The binder covers a helical patch on aminoacyl-tRNA hydrolase, where nonpolar side chains give way to a cluster of acidic ones, and reaches across to a neighbouring loop that carries a lysine.

Target sequence: MEMKLYCLTNMYCQGVQAGIQAFHAGVKLIKEYEGTAFSTIIDEWYYEHETIVVLNAGGHDKLNSYYNNLSKQGKVPFAKFNEAGLNDAITCVAVLCTSEMIEDMAVMRMNLPAGDQLMQVKYGALFDTLKAISTMRTI

The binder is an antibody Fv, which starts as: VH: EVQLVESGAEVKKPGSSVKVSCKASGYTFRSYSMHWVRQAPGQGLEWMGGILLKYGRLYYAQKFQGRVTITADESTSTAYMELSSLRSEDTAVYYCARMGFSPFFFDEVWGQGTTVTVSS VL: QSALTQPASVSGSLGQSVTISCTGTSSDIRRLGYVSWYQQHPGKAPNLMIYETTRQSGVSNRFSGSKSGNTASLTISGLQAEDEADYYCSSAAGKEFIVFGGGTKLTVL

Structure prediction before any mutation:
């Protein structure tokens, strides 16, 4: 089973700065779920997979939208980071995706109505965020 | 066949401790979480805590933090739950249950239960 | 008090259907995660019936699970006498690995 930590970074954070913001959001995710049942999912990723994907996720409004949609689900751990030196701007949203979600994102990337309809039923509130991730570019 | 066999019934005095064992067979012991759930007479199920040897994780329910100690011996494939400072309210059946690494798929097995009676 | 609320009892006649609800009621479980359903007969250990919507091996297709918002449901169709038991839901909650609902006694009339 392959899992990936997706780091949705603010488009105005470039190069090393995008990596720093992704690191902050990843650490926040690990710390916020420590001692919960979701730590077992994080442990599996950490010990068995380790893959991090850093994506250009657009601006502040887009990042807040992704975080708010993630707050409506209870299946995967997620976190955000706000950078104090940028007036508390949201700079990264981290979400840990399972291999099943990643395979389904490949289907969502095809942008076919029947496939999307099936995935909307399967993922509910999470669908819009997964579909967006499926089309984002790496940095 | 996966099996969990718990130790026999216990009668304890208030203020003492009890240690219940759960011997596992038929699977790779370190690779699955072992959890403890109790049920007082006529009442519901109550999760107490768990252990996962593969990642060195211990989990304790807040209600039992400080009174419960969960351990395991990989060489004997045996998990243990020790509950200290026993009270009459701790009279219950104590179950062990095996779970996997991920909340997406559970191949669960339960022990037969150990009755612990706390009385003076 | 459990962070997952179930009705204390439900009843149905042979051959009918019943549904048992499970609702998250604390700030730590505002949205249900992975929900399990257990059946327990008197004097026996609980038996996992459904993980999310997936029936476990050997479980009749008369048992089905669903989830919408903060409520999960177990539906038992074609009620039989042996379905008379206690039923528990469970899910993750805050710092608890597993939280059980209070349980529902099903009586088959």
């Amino acid at each position: 089973m392959e899992m990936k930590l997706y780091c949705l970074t603010n488009m105005y954070c470039q190069g090393v700065q995008a990596g720093i913001q992704a690191f902050h959001a990843g650490v926040k995710l690990i710390k916020e779920y420590e001692g919960t049942a979701f730590s077992t999912i994080i442990d599996e990723w950490y010990y068995e997979h380790e893959t991090i994907v850093v994506l250009n996720a657009g601006g502040h409004d887009k990042l807040n939208s992704y975080y708010n949609n993630l707050s409506k689900q209870g299946k995967v751990p997620f976190a955000k980071f706000n950078e104090a030196g940028l007036n508390d701007a949201i700079t990264c949203v981290a979400v840990l995706c399972t291999s099943e979600m990643i395979e389904d994102m490949a289907v969502m990337r095809m942008n076919l109505p029947a496939g999307d309809q099936l995935m909307q039923v399967k993922y509910g509130a999470l669908f819009d965020t997964l579909k967006a991730i499926s089309t984002m570019r790496t940095i | 066949e996966v099996q969990l066999v718990e130790s026999g019934a216990e009668v304890k005095k208030p203020g003492s401790s009890v240690k219940v064992s759960c011997k596992a067979s038929g699977y790779t012991f370190r690779s699955y979480s072992m959890h403890w759930v109790r049920q007082a007479p006529g009442q519901g199920l109550e999760w107490m805590g768990g252990i996962l040897l593969k990642y060195g994780r211990l989990y304790y329910a807040q209600k039992f933090q400080g009174r419960v100690t969960i351990t395991a011996d990989e060489s004997t494939s045996t998990a243990y739950m020790e509950l200290s400072s026993l009270r009459s309210e701790d009279t219950a059946v104590y179950y062990c249950a095996r779970m996997g690494f991920s909340p997406f798929f559970f191949d669960e097995v339960w022990g037969q239960g150990t009755t612990v009676t706390v009385s003076s | 008090q459990s962070a997952l609320t179930q009705p204390a009892s439900v009843s149905g006649s042979l051959g009918q259907s019943v549904t048992i609800s499970c609702t998250g009621t604390s700030s730590d479980i505002r949205r249900l995660g992975y929900v399990s359903w257990y059946q327990q007969h008197p004097g026996k250990a609980p038996n996992l019936m459904i993980y999310e919507t997936t029936r476990q091996s050997g479980v009749s297709n008369r048992f089905s699970g669903s989830k919408s918002g903060n409520t999960a449901s177990l539906t038992i169709s074609g009620l039989q006498a042996e379905d008379e038991a206690d039923y528990y839901c469970s899910s993750a909650a805050g710092k608890e690995f597993i939280v059980f609902g209070g349980g529902t006694k099903l009586t088959v009339l």

Numbering runs sequentially along each chain and follows no antibody scheme. Every structure and every statement about binding here comes from computation, with no experiment behind it. Each candidate is made from, and compared with, the best design so far, which I call the reference.

The first candidate, VL F97V in CDR-L3, is predicted to bind far more weakly. VL Phe97 lies against target Ala37 and Thr40, at the nonpolar end of the helix. With valine there is no reliable model of the complex, so I can only infer that the short, branched side chain fails to cover the surface that the ring reaches.

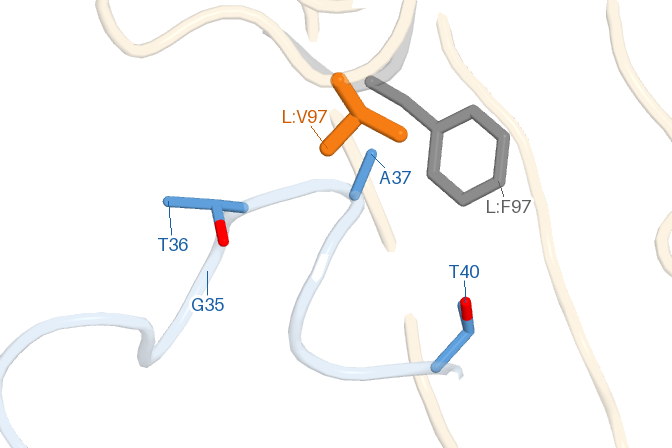
VL F97V beside target Gly35, Thr36, Ala37 and Thr40, with the old side chain in gray, the new one in orange and target residues in blue. Throughout, dashed lines are the polar contacts of just the one model drawn; only those that persist from model to model count as bonds in the text.

With VL R31V in CDR-L1, predicted binding is greatly reduced. The arginine runs along target Ser71, Lys72 and Gln73 and hydrogen-bonds to the backbone of Ser71. The variant cannot be placed on the target with confidence, plausibly because valine has neither the length nor the polar tip for these contacts.

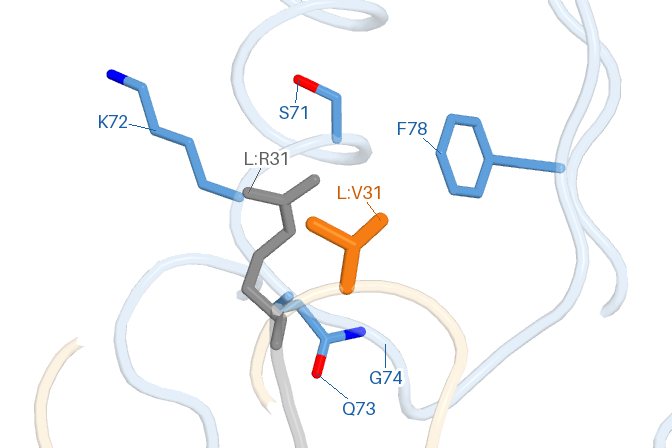
VL R31V with target Ser71, Lys72, Gln73, Gly74 and Phe78.

In CDR-H2, VH Y55I is expected to reduce affinity sharply. The tyrosine ring rests on target Asp43, Glu44 and Tyr47, offering a flat face and a polar edge to the acidic part of the helix. Isoleucine has neither, which may be why no convincing binding mode emerges.

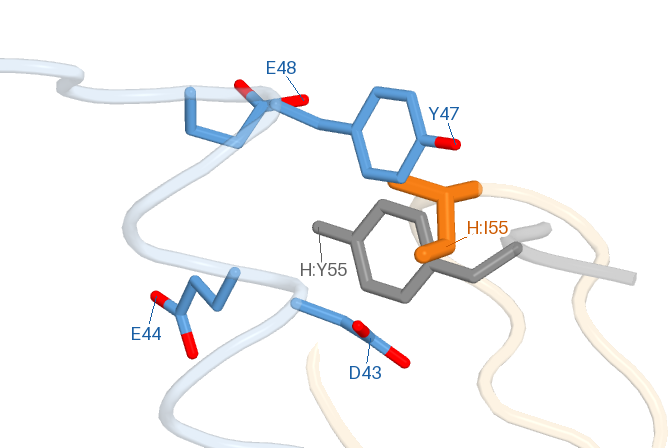
VH Y55I with target Asp43, Glu44, Tyr47 and Glu48.

In CDR-H3, VH D107L is predicted to boost binding, and this candidate becomes the reference. Neither aspartate nor leucine keeps a steady contact with the target. The gains appear earlier in the loop, where VH Ser102 now hydrogen-bonds to target Glu44 and VH Phe105 settles on target Ala37 and Phe38. My reading is that the swap acts indirectly, by changing how the loop sits or by removing a negative charge from a binder that faces an acidic surface.

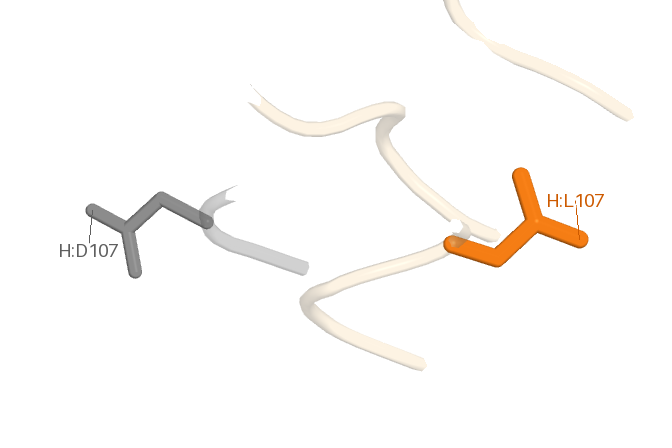
VH D107L, with no target residue close enough to be drawn.

The next candidate carries VH Y55K and is far inferior by the score. In the current reference, VH Tyr55 covers target Asp43, Glu44 and Tyr47 and also hydrogen-bonds to Glu48. A lysine might seem a natural partner for those acids, yet it yields no trustworthy pose. Opposite charge alone apparently cannot replace the ring.

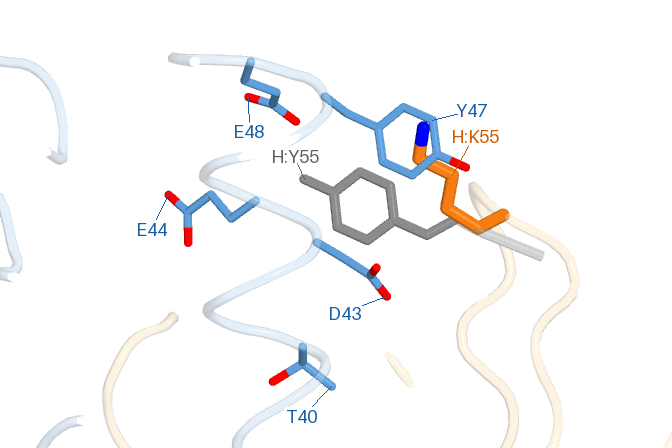
VH Y55K with target Thr40, Asp43, Glu44, Tyr47 and Glu48.

Pairing VH P103L in CDR-H3 with VL R31K is predicted to diminish binding. Leucine keeps the proline's contacts with target Ile41 and Thr98 and adds Met3, while the lysine loses the arginine's hold on target Lys72 and Gln73. The lost VL contacts may outweigh the added one, or CDR-H3 may miss the rigidity of proline. Since the swaps come together, I cannot separate them.

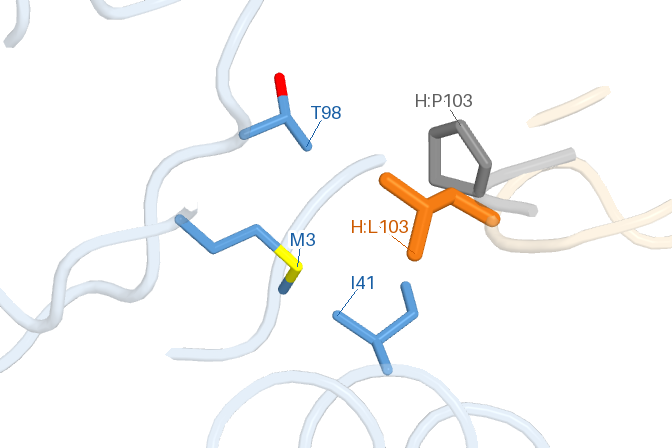
VH P103L with target Met3, Ile41 and Thr98.

A candidate combining VL R30W in CDR-L1 with VL F97V is predicted to bind much more weakly. In the reference, VL Arg30 only grazes target Ser71, whereas VL Phe97 sits on target Ala37 and Thr40. The variant gives no dependable structure to inspect. F97V was very damaging by itself in the starting design and could account for this result, leaving the tryptophan's effect unknown.

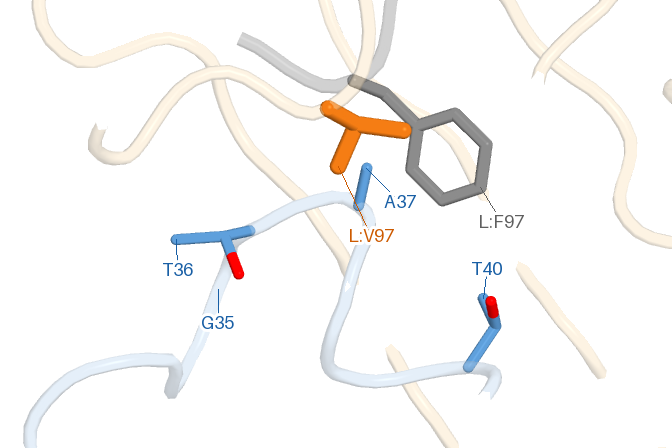
VL F97V with target Gly35, Thr36, Ala37 and Thr40.

When VH F105Y is made together with VL L32S in CDR-L1, predicted binding is reduced. VH Phe105 contacts target Ala37, Phe38 and Ile41, and the tyrosine keeps only the first two. The serine gives up the leucine's faint touch on target Gly74. Elsewhere, VL Arg30 picks up target Phe78, but VH Tyr59 comes off target Thr40 and VH Pro103 off target Thr98. A hydroxyl may fit poorly on this nonpolar patch, although either swap could cause the shifts.

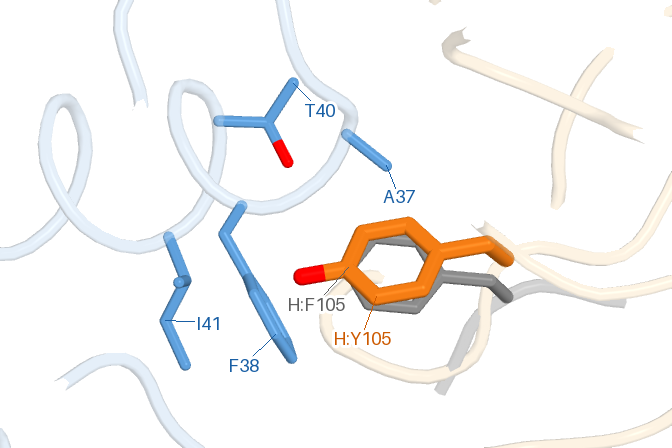
VH F105Y with target Ala37, Phe38, Thr40 and Ile41.

VL Y34G, in CDR-L1, is expected to reduce affinity by a wide margin. The tyrosine leans on target Lys75 and hydrogen-bonds to its backbone, and the glycine variant has no well-defined placement. Glycine both removes the side chain and frees the main chain, so the cause could be a looser loop as much as the missing contact.

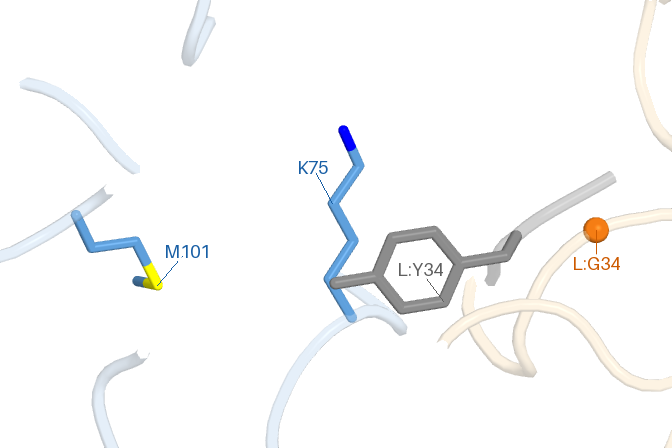
VL Y34G with target Lys75 and Met101.

VL I29V, in the same loop, is superior by the score and joins VH D107L in the reference. Neither residue engages the target steadily, and the one change in contacts is a loss, the hydrogen bond from VL Tyr34 to the backbone of target Lys75. The contacts do not explain this improvement.

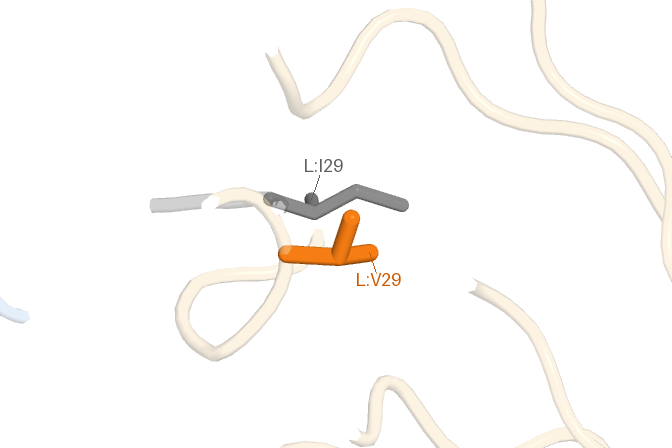
VL I29V, with no target residue near enough to be shown.

Together, VH S102G and VL Y34F are predicted to diminish binding greatly. In the reference, the serine hydrogen-bonds to target Glu44 and the tyrosine rests on target Lys75; the variant's pose is too uncertain to read. Phenylalanine preserves the ring, and the tyrosine's hydrogen bond is already absent, so I suspect the loss of the serine, but neither swap is tested alone.

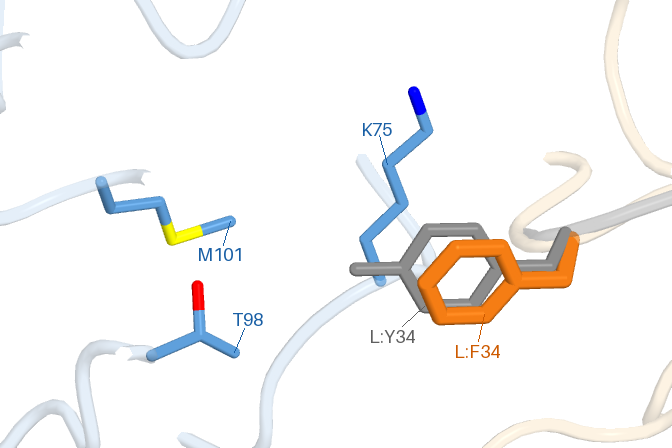
VL Y34F with target Lys75, Thr98 and Met101.

The candidate with VH Y55R is predicted to bind far more weakly. Arginine stays against target Tyr47 and replaces the hydrogen bond to Glu48 with a salt bridge, but it abandons the tyrosine's packing on Asp43 and Glu44. VH Ser102 also loses its bond to target Glu44 and VH Pro103 leaves target Thr98, though VL Tyr34 regains its bond to the backbone of target Lys75. With isoleucine, lysine and arginine all faring badly, the site seems to need the shape of the tyrosine more than a positive charge.

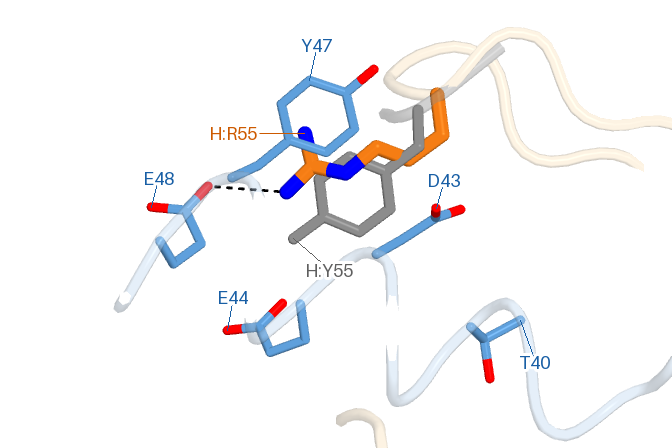
VH Y55R with target Thr40, Asp43, Glu44, Tyr47 and Glu48.

Combining VL Y34S with VL A92V in CDR-L3 is expected to enhance affinity, and both swaps enter the reference. The serine gives up the tyrosine's contact with target Lys75 and merely brushes Gly74. The valine fits against target Ala37 and Phe38, which alanine hardly reached. Meanwhile VH Leu52 meets target Thr40, VL Lys95 gains a hydrogen bond to the backbone of target Glu34, and the framework residue VL Lys67 no longer sits near the like charge of target Lys75. Fuller nonpolar packing and less repulsion could both contribute, and neither swap can take sole credit. Despite the glycine result, an aromatic ring at VL position 34 is evidently dispensable in this setting.

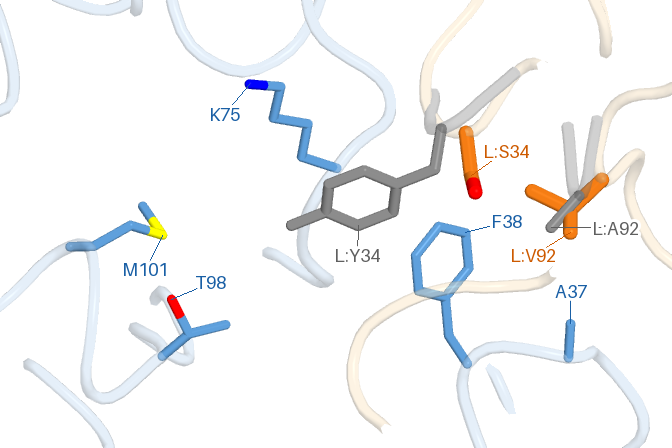
VL A92V and VL Y34S with target Ala37, Phe38, Lys75, Thr98 and Met101.

VL K95N, in CDR-L3, is inferior by the score. The lysine lies over target Gly35 and bonds to the backbone of Glu34, whereas asparagine makes no lasting contact. Asparagine can donate a hydrogen bond too, so the likely problem is its shorter reach, perhaps along with the lost charge.

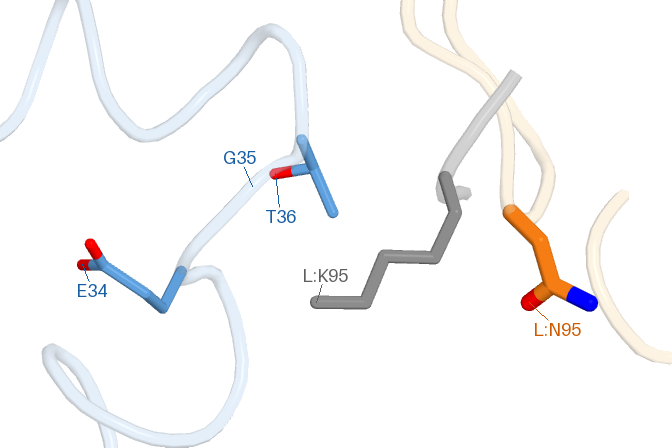
VL K95N with target Glu34, Gly35 and Thr36.

With VH R57N in CDR-H2 and the reversion VL S34Y, predicted binding is reduced. The arginine's salt bridge to target Asp43 becomes a neutral side chain's hydrogen bond. The restored tyrosine recovers its packing and backbone bond at target Lys75, but VL Lys67 is again close to that lysine, VL Arg31 slips off target Gln73, and VL Lys95 loses its bond to target Glu34. The missing salt bridge and the rearranged VL contacts are both plausible costs, and this candidate cannot distinguish them.

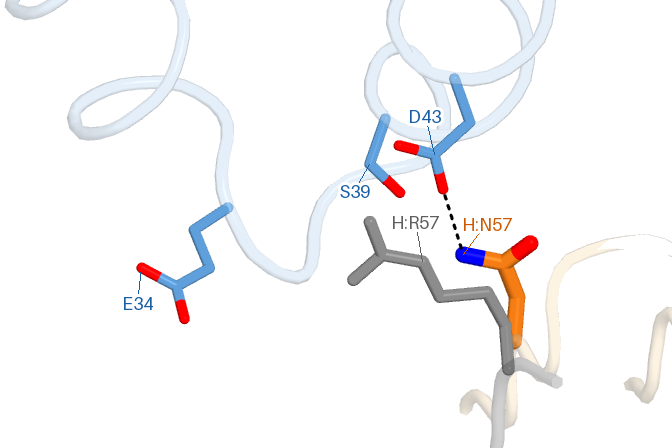
VH R57N with target Glu34, Ser39 and Asp43.

The best design overall therefore carries VH D107L with VL I29V, Y34S and A92V. It is predicted to bind far more tightly than the start, and its interface is modelled with confidence.

Its sequence is: VH: EVQLVESGAEVKKPGSSVKVSCKASGYTFRSYSMHWVRQAPGQGLEWMGGILLKYGRLYYAQKFQGRVTITADESTSTAYMELSSLRSEDTAVYYCARMGFSPFFFLEVWGQGTTVTVSS VL: QSALTQPASVSGSLGQSVTISCTGTSSDVRRLGSVSWYQQHPGKAPNLMIYETTRQSGVSNRFSGSKSGNTASLTISGLQAEDEADYYCSSVAGKEFIVFGGGTKLTVL

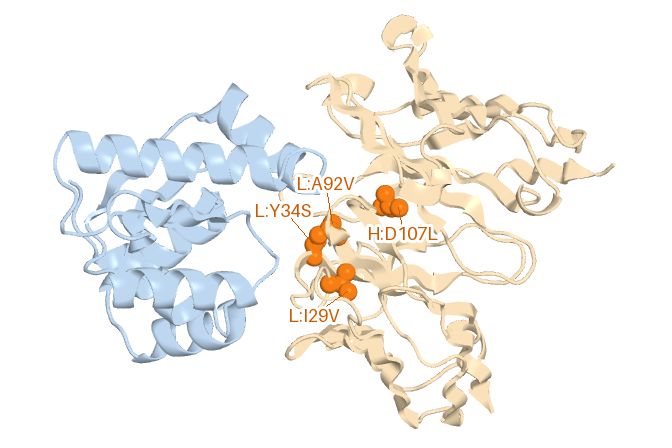
The whole final complex, with the target in pale blue, the binder in pale orange and the side chains that differ from the start as orange spheres.

Taken together, the predictions favor a binder that follows the changing chemistry of the target helix. Over target Ala37, Phe38, Thr40 and Ile41, they favor nonpolar side chains large enough to make contact: phenylalanines at VL 97 and VH 105, supported by VL Val92, VH Pro103 and VH Leu52. Over the acidic stretch, they favor the ring of VH Tyr55, surrounded by polar partners, with VH Arg57 bridging to target Asp43, VH Lys54 to target Glu48, and VH Ser102 hydrogen-bonding to target Glu44. At the edges, the long side chains of VL Arg31 and VL Lys95 reach target Lys72 and Gln73 and the backbone of Glu34, respectively, while VH Tyr59 bonds to target Ser39 and VL Glu52 pairs with target Lys75.

Away from direct contact, the predictions prefer leucine to aspartate at VH 107 and valine to isoleucine at VL 29, and they accept serine at VL 34 alongside VL Val92. They argue against trading the rings at VH 55 or VL 97 for smaller branched residues, replacing VH Tyr55 with a positive charge just because acids lie nearby, shortening the basic side chains at the edges, and putting glycine at VL 34.